The target is a DUF5659 domain-containing protein from Eubacteriales.

Target sequence: MDTKTTVLCGANSYTRKYYFNPAFKLLPDSVKKELQIMCVTFTESAGGQITLEFDHLGNLKFKVAADDADYLFDEIESGMLISSFQRKKRELLEEIELFYKAVILKMEL

Starting antibody Fv, numbered sequentially along each chain: VH: QVQLVQSGAEVKKPGASVKVSCKAFGYTNTIYLAHWVRQAPGQGLEWVGWIKTSTGKPNYAQKFQGRVTMTRDTSISTAYMELSRLRSDDTAVYYCARSISLFPFNDIWGQGTMVTVSS VL: DIQMTQSPSSVSASVGDRVTIACRASESVGFEFNWYQQRPGKAPQLLIYAVDLLQSGVPSRFSGSGSGTDFTLTINSLQPEDFATYYCQQGYKSPHTFGGGTKLEIK

The predicted pose of the binder on its target:
């Protein structure tokens, strides 16, 4: 599906870097720190790359990738961490979606 | 379409308690903070606290700690503020107002509830 | 607590005037700074959030500016419906304190 997405943040175990999109600078500092911790926890435990991005409807999605030759990437840990984040951080993720819809997309909520 | 409707005016004697309600209509989400802000006659706005409606966890201004209790009933989309050991200087209009917790601003306000404390 | 100091406490102005209201926070509040309008006998209404973002339905003659501790509300070409009291507010730290208000009066 050839739809436009907007990156919020991500981490890459191969470069050991964290990215935060400056378009979201208005998010509270505590939220930015939680996002960084989540992304870095993922790459430190499972390896690979994680990206949080909004789809064209404003829904926040996790995207995970690993190099084909990365035998250290832990697919089981990856799935468990994503499931844990979605469950334990559900309210935070929903609040970030509402922020995006109201402030960036200017939707009436 | 989205609005907050508060309970009616109250007259109380010193030492009594008052409980004000704030019912939400037209919301499509359940994650918000219900703030309480009061305004004494001829005076400015004073923040009392908030309650997170999803968890029921409150946050009170220190001035009111020990006298205020905020609760909510998610089944009827209603937040409550109870203030005990009332004094004459608690006479004010009490407003409820919404914020989404990542939005540090109150975008929707109730109509206000006058609470009068007199001997 | 973060103290919010508004000036002036009242302003007398005519329709069509440009009015500026100042608010100073006792410590930096980042982007967690808002302006509210309260018409007599009514609840406050959000006017500007996050320093300079207009709430939906607010006319473009309203603008906000500032950073850190010093913030300004500007009304260009004052209209009759703008005669009200204006409050600043920080949302950075509990308690979420308001300024003392600025009453905008006609003539």
């Amino acid at each position: 599906m050839d739809t436009k997405t907007t990156v919020l943040c991500g981490a890459n175990s191969y470069t050991r870097k964290y990215y935060f999109n400056p378009a979201f600078k208005l998010l509270p500092d505590s939220v930015k720190k939680e996002l960084q911790i989540m992304c870095v926890t993922f790459t430190e435990s499972a390896g690979g790359q994680i990206t949080l991005e909004f789809d064209h409807l404003g829904n926040l999605k996790f995207k995970v990738a690993a190099d084909d030759a990365d035998y250290l990437f832990d697919e089981i840990e990856s799935g468990m961490l994503i499931s844990s984040f979605q469950r334990k951080k559900r309210e935070l993720l929903e609040e970030i979606e509402l922020f995006y819809k109201a402030v960036i997309l200017k939707m009436e909520l | 379409q989205v609005q907050l409707v508060q309970s009616g005016a109250e007259v109380k004697k010193p030492g009594a308690s008052v409980k004000v309600s704030c019912k939400a209509f037209g919301y499509t989400n359940t994650i918000y903070l219900a703030h309480w802000v009061r305004q004494a006659p001829g005076q400015g706005l004073e923040w009392v606290g908030w309650i997170k409606t999803s968890t029921g966890k409150p946050n009170y201004a220190q001035k009111f700690q020990g006298r205020v209790t905020m609760t909510r009933d998610t089944s009827i989309s209603t937040a409550y503020m109870e203030l005990s050991r009332l004094r004459s200087d608690d006479t004010a209009v009490y407003y409820c107002a919404r914020s989404i917790s990542l939005f540090p601003f109150n975008d929707i306000w109730g109509q206000g509830t006058m609470v009068t404390v007199s001997s | 607590d973060i103290q919010m100091t508004q000036s002036p406490s009242s302003v007398s102005a005519s329709v069509g005037d440009r009015v500026t209201i100042a608010c100073r926070a006792s410590e930096s509040v980042g982007f967690e700074f808002n302006w509210y309008q309260q018409r007599p006998g009514k609840a406050p209404q959000l006017l500007i959030y996050a320093v300079d973002l207009l709430q939906s339905g607010v006319p473009s003659r309203f603008s906000g500016s500032g950073s850190g501790t010093d913030f300004t509300l500007t009304i260009n070409s004052l209209q009759p419906e703008d005669f009200a009291t204006y409050y600043c507010q920080q949302g950075y730290k509990s308690p979420h304190t308001f300024g003392g208000g600025t009453k905008l009066e006609i003539k």

All structures and binding effects described here are computed predictions rather than measurements.

The first candidate carries heavy-chain F103M, in CDR-H3, where the phenylalanine rests against target F99 and V103. The swap is predicted to be beneficial, and this becomes the parent sequence. Methionine keeps both contacts, and heavy-chain I31 gains one with target L98. A flexible, unbranched side chain may fit this hydrophobic helical surface better than a rigid ring.

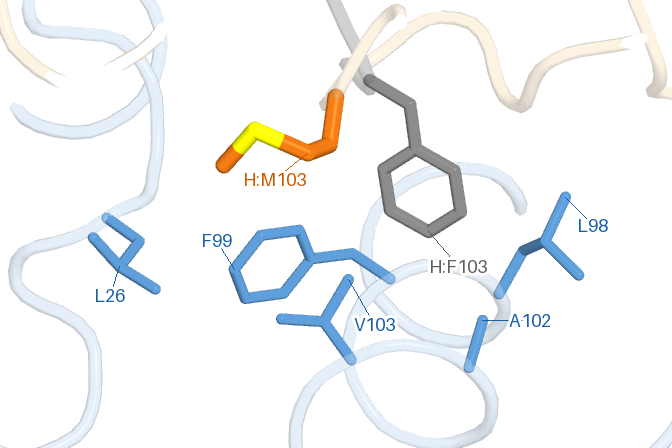
Heavy-chain F103M beside target F99 and V103, with the old side chain gray, the new one orange and target residues blue. The close-ups each come from a single predicted structure, whose polar contacts are dashed; the text counts only contacts that most of the models share.

Next, heavy-chain I100L is combined with light-chain E32Y/F33L. Heavy-chain I100 in CDR-H3 lies against target L98; in CDR-L1, E32 grazes target P28 and F33 has no steady contact. The combination is computed to be favorable and is carried forward. Heavy-chain L100 brushes target L98, F99, A102 and V103, light-chain Y32 hydrogen-bonds to the backbone of target L26 and L27, and light-chain L33 stays off the interface. Anchoring that target loop plausibly helps, though no swap is isolated.

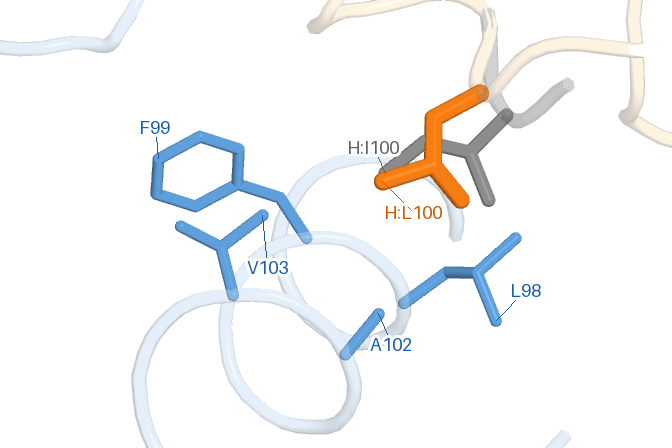
Heavy-chain I100L with target L98, F99, A102 and V103.

Heavy-chain S54R replaces a CDR-H2 serine that hydrogen-bonds to target E91. It is predicted to weaken binding, so the parent sequence stands. Arginine forms a salt bridge with target E94 instead. In this setting, an ion pair on a long, mobile side chain may not repay the lost hydrogen bond.

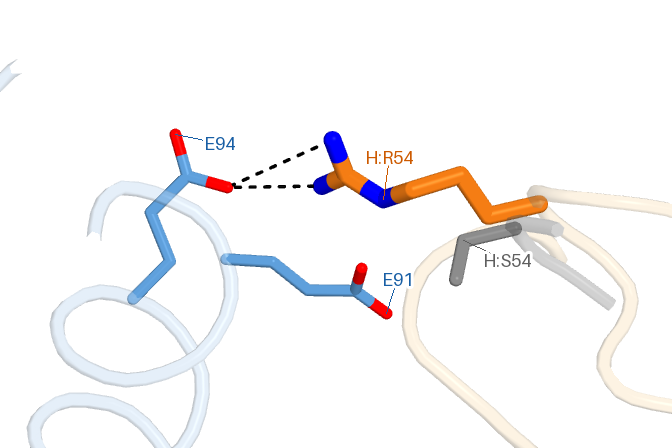
Heavy-chain S54R near target E91 and E94.

Heavy-chain I31Y comes with light-chain F31Y/V51I. The CDR-H1 isoleucine contacts target E94, E95 and L98, the CDR-L1 phenylalanine meets target K25 and L26, and the CDR-L2 valine has no steady partner. Predicted to strengthen binding, this candidate becomes the parent sequence. Heavy-chain Y31 lies along target E91, E94 and E95 and hydrogen-bonds to E94. On the light chain, Y31 keeps the old contacts, I51 adds none, and S56 gains a hydrogen bond to target E108. The added polar contacts may help, but the swaps share the credit.

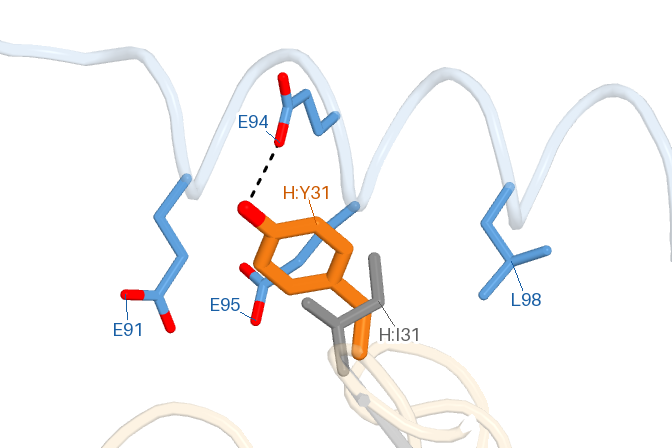
Heavy-chain I31Y with target E91, E94, E95 and L98.

Light-chain G91Y changes a CDR-L3 glycine that has no steady target contact. The swap is computed to be unfavorable and is dropped. Tyrosine finds no target partner, and hydrogen bonds disappear from heavy-chain R98 to target L109, light-chain Y32 to target L26, and light-chain S56 to target E108. The added bulk may displace neighboring binder loops.

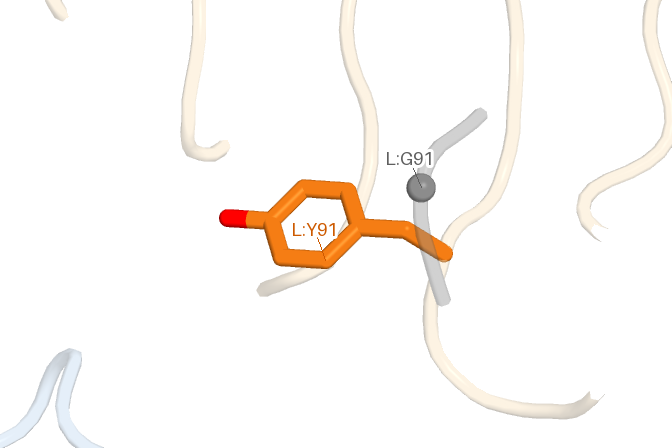
Light-chain G91Y, with no target residue near enough to draw.

Another candidate joins heavy-chain Y31K/L102W to light-chain Y32F. Heavy-chain Y31 contacts target E91, E94 and E95; heavy-chain L102, in CDR-H3, nestles among target P28, V31, E95 and I96; and light-chain Y32 hydrogen-bonds to the target L26 backbone. The set is predicted to be strongly deleterious and is discarded. The complex cannot be placed reliably, so its new contacts are unknown. Tryptophan may overfill the leucine's site, although losing either tyrosine could contribute.

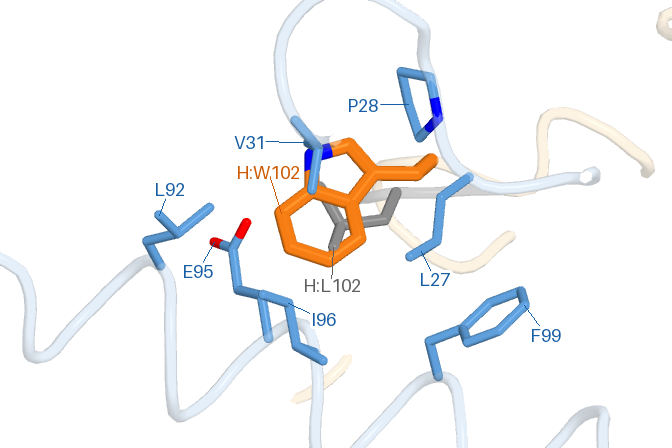
Heavy-chain L102W among target P28, V31, E95 and I96.

Light-chain Y32R alone replaces the tyrosine bonded to the target L26 backbone. This is predicted to weaken binding, and tyrosine stays. Arginine preserves the backbone hydrogen bond, but light-chain S56 loses its bond to target E108. Positive charge may suit this loop, which includes target K25, poorly, though the contacts offer no clear explanation.

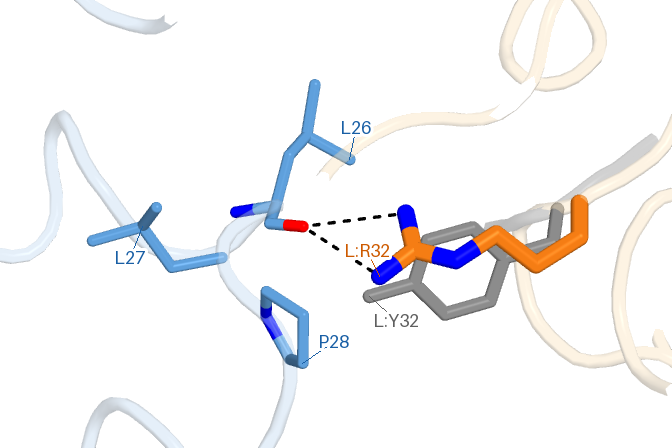
Light-chain Y32R beside target L26, L27 and P28.

Heavy-chain Y32F/L102R is paired with light-chain Y49A/S56F. On the heavy chain, Y32 in CDR-H1 contacts target L98 and hydrogen-bonds to the target L109 backbone, while L102 sits among target P28, V31, E95 and I96. On the light chain, framework Y49 and CDR-L2 S56 hydrogen-bond to target K106 and E108, respectively. The candidate is computed to be highly unfavorable, leaving the parent sequence unchanged. No dependable binding geometry emerges. Putting a charge in a largely hydrophobic site is probably costly, as is removing the bonding hydroxyls, but these effects cannot be separated.

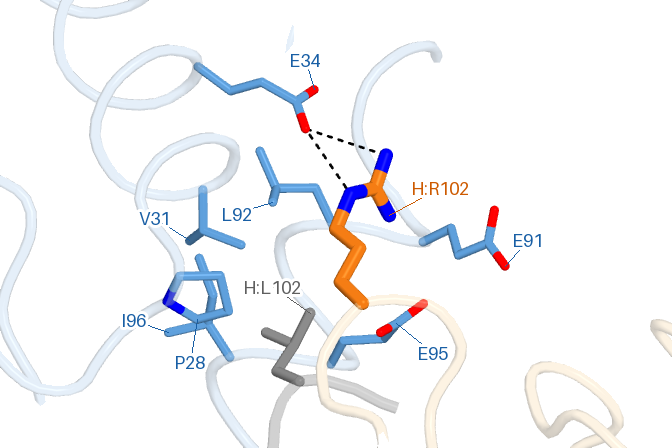
Heavy-chain L102R with target P28, V31, E95 and I96.

In heavy-chain Y31L/T55L with light-chain Y32M, the outgoing heavy-chain tyrosine lies along target E91, E94 and E95, hydrogen-bonding to E94. The CDR-H2 threonine skims target E91, and the light-chain tyrosine bonds to the target L26 backbone. Together the swaps are predicted to be about neutral and are not kept. Both leucines retain the old packing, the tyrosine hydrogen bonds vanish, and light-chain S56 releases target E108. Heavy-chain M103 gains contact with target L26, which may offset those losses.

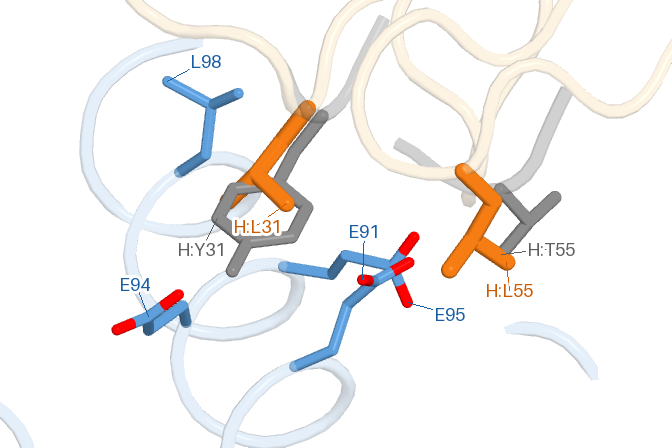
Heavy-chain Y31L/T55L near target E91, E94, E95 and L98.

Heavy-chain Y27F/M103L accompanies light-chain Y31T. Beforehand, heavy-chain Y27 in CDR-H1 grazes target L109, heavy-chain M103 contacts target F99 and V103, and light-chain Y31 covers target K25 and L26. This set is predicted to be deleterious and is set aside. Heavy-chain F27 and L103 keep their predecessors' partners, but light-chain T31 only just reaches target L26. Heavy-chain Y31 gains target L98, while heavy-chain Y32 and L100 lose it, and L100 also leaves target A102. Thinner packing overall is a likely cause.

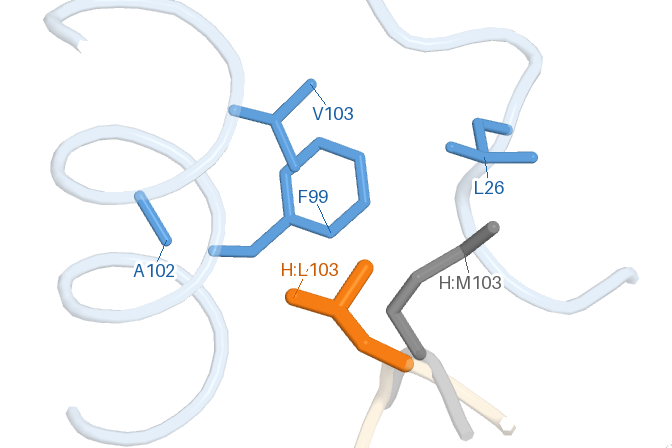
Heavy-chain M103L with target L26, F99, A102 and V103.

Heavy-chain S101A removes a CDR-H3 hydroxyl that hydrogen-bonds to target E95. The swap is predicted to strengthen binding and enters the parent sequence. Alanine sits against target E95, heavy-chain L102 gains target L27, and heavy-chain Y31 loses its hydrogen bond to target E94. The serine's bond may scarcely have covered the cost of shedding water, whereas a methyl group may let the loop settle more snugly.

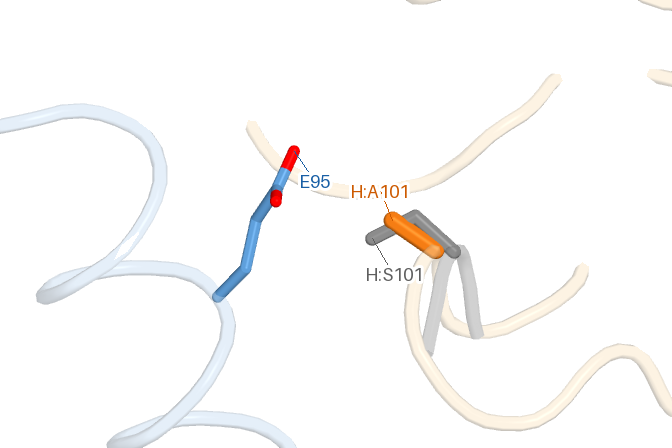
Heavy-chain S101A beside target E95.

The next candidate combines heavy-chain T53A/S54R/F105S with light-chain Y92E. Heavy-chain S54 hydrogen-bonds to target E91, and heavy-chain F105 in CDR-H3 contacts target V103; the CDR-H2 threonine and CDR-L3 tyrosine have no steady partners. The combination is computed to be favorable, and all of it is retained. Of the new residues, only R54 reaches the target, lightly, at E94. Heavy-chain T28 now hydrogen-bonds to the target L109 backbone, heavy-chain Y31 moves from target E91 and E94 to L98, and heavy-chain Y32 leaves L98. The benefit may come from CDR-H1 resettling on the target's C-terminal end. S54R, predicted to be deleterious alone, may simply be carried along.

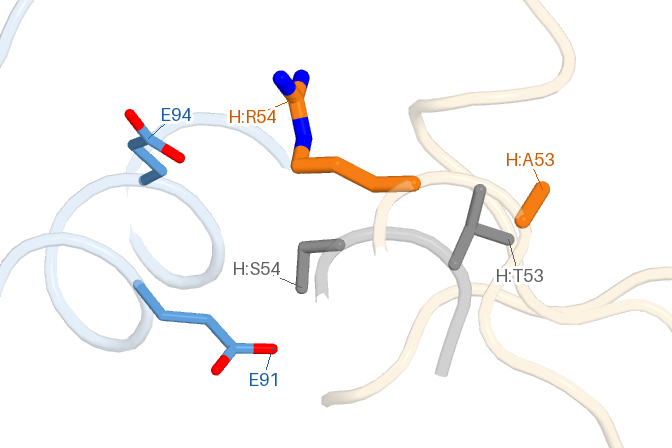
Heavy-chain T53A/S54R near target E91 and E94.

Heavy-chain Y31R/Y32F/K52V alters Y31, now against target L98 and L109; Y32, against target L109; and K52 in CDR-H2, salt-bridged to target E91 and E95. The swaps are predicted to weaken binding and are not adopted. R31 forms salt bridges with target E91, E94 and E95 but approaches the like-charged target R90. V52 loses contact, F32 only skims target L109, and heavy-chain T28 and A101 release target L109 and E95, although heavy-chain L100 gains target L98. The new ion pairs apparently cannot replace the lysine and the hold on the terminus.

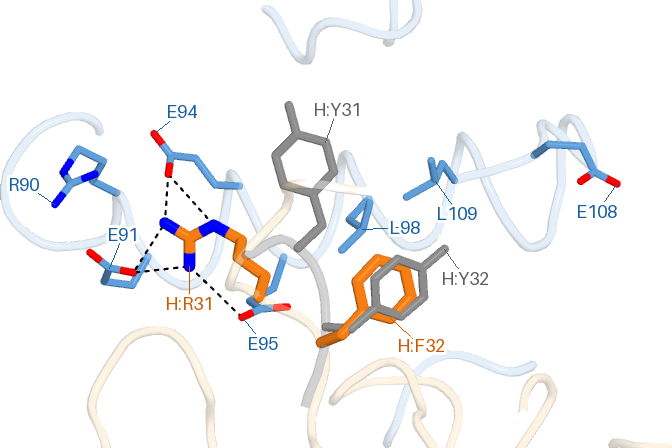
Heavy-chain Y31R/Y32F with target R90, E91, E94, E95 and L109.

Heavy-chain Y32W/R54H/A101G/M103W replaces a tyrosine on target L109, an arginine grazing target E94, an alanine on target E95, and a methionine against target L26, F99 and V103. Computed to be strongly unfavorable, the candidate is dropped. The binder shifts: W103 loses target V103, W32 has no steady contact, and H54 and G101 merely brush target E91 and L98. Heavy-chain T28 and Y31 leave target L109, while heavy-chain N29 gains target L98 and Y31 bonds to target E94. Bulky tryptophans and a more flexible CDR-H3 may together unseat the interface.

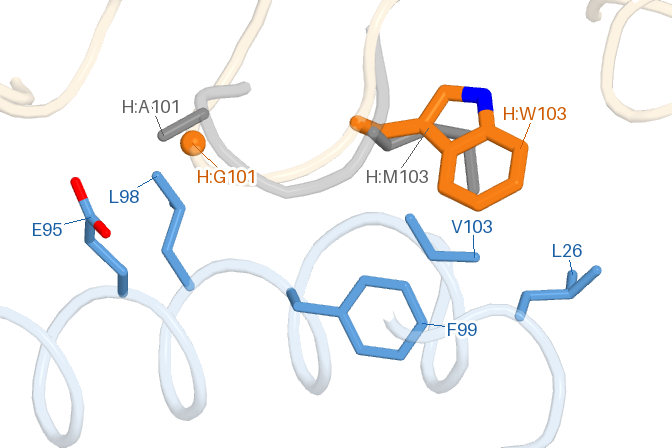
Heavy-chain A101G/M103W with target L26, E95, L98, F99 and V103.

Heavy-chain Y31W enlarges the ring lying against target L98 and L109. It is predicted to be deleterious, so the parent sequence keeps tyrosine. Tryptophan holds the same partners, but heavy-chain M103 loses target F99. The larger ring may disturb CDR-H3 packing indirectly.

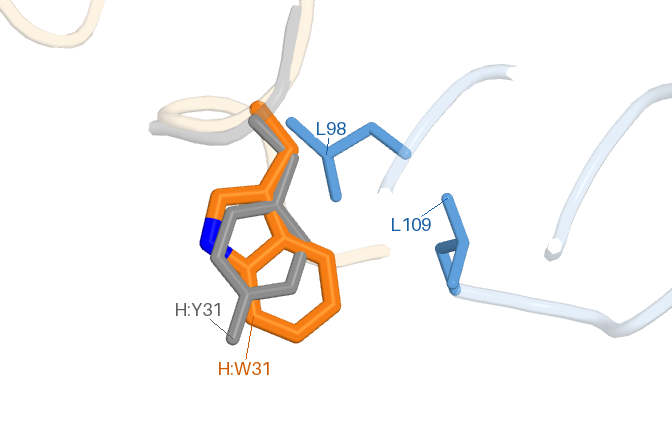
Heavy-chain Y31W beside target L98 and L109.

The best design carries heavy-chain I31Y/T53A/S54R/I100L/S101A/F103M/F105S and light-chain F31Y/E32Y/F33L/V51I/Y92E. Together these swaps are predicted to strengthen binding greatly over the start, and the interface is modelled with confidence.

Final sequence: VH: QVQLVQSGAEVKKPGASVKVSCKAFGYTNTYYLAHWVRQAPGQGLEWVGWIKARTGKPNYAQKFQGRVTMTRDTSISTAYMELSRLRSDDTAVYYCARSLALMPSNDIWGQGTMVTVSS VL: DIQMTQSPSSVSASVGDRVTIACRASESVGYYLNWYQQRPGKAPQLLIYAIDLLQSGVPSRFSGSGSGTDFTLTINSLQPEDFATYYCQQGEKSPHTFGGGTKLEIK

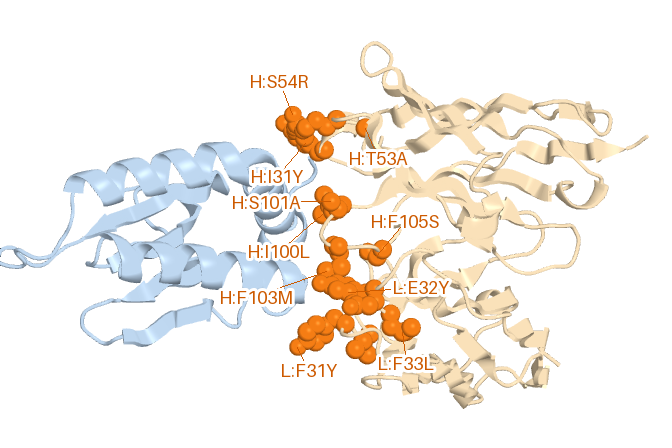
The whole final complex, with the target pale blue, the binder pale orange and side chains that differ from the start as orange spheres.

The predictions favor a compact, nonpolar CDR-H3 at the center of this interface. Heavy-chain L102 fits among target L27, P28, V31, E95, I96 and F99, flexible heavy-chain M103 covers target L26, F99 and V103, and small heavy-chain A101 rests on target E95. On one flank, tyrosines at light-chain 31 and 32 engage the target loop from K25 to P28 through packing and backbone hydrogen bonds, with light-chain A50 against target L26. Elsewhere, heavy-chain T28, Y31 and Y32 hold target L109, and heavy-chain V2 meets target E108. Positive charge is placed at heavy-chain K52, facing target E91 and E95, and heavy-chain R98, facing target E108.

Single swaps argue against tryptophan at heavy-chain 31, arginine at light-chain 32 and tyrosine at light-chain 91. Less certainly, because the swaps come in groups, the predictions disfavor charge or extra bulk at heavy-chain 102, tryptophan at heavy-chain 103, a small residue at light-chain 31 and loss of heavy-chain K52. Overall, they favor preserving close packing over simply adding salt bridges to the target's glutamates.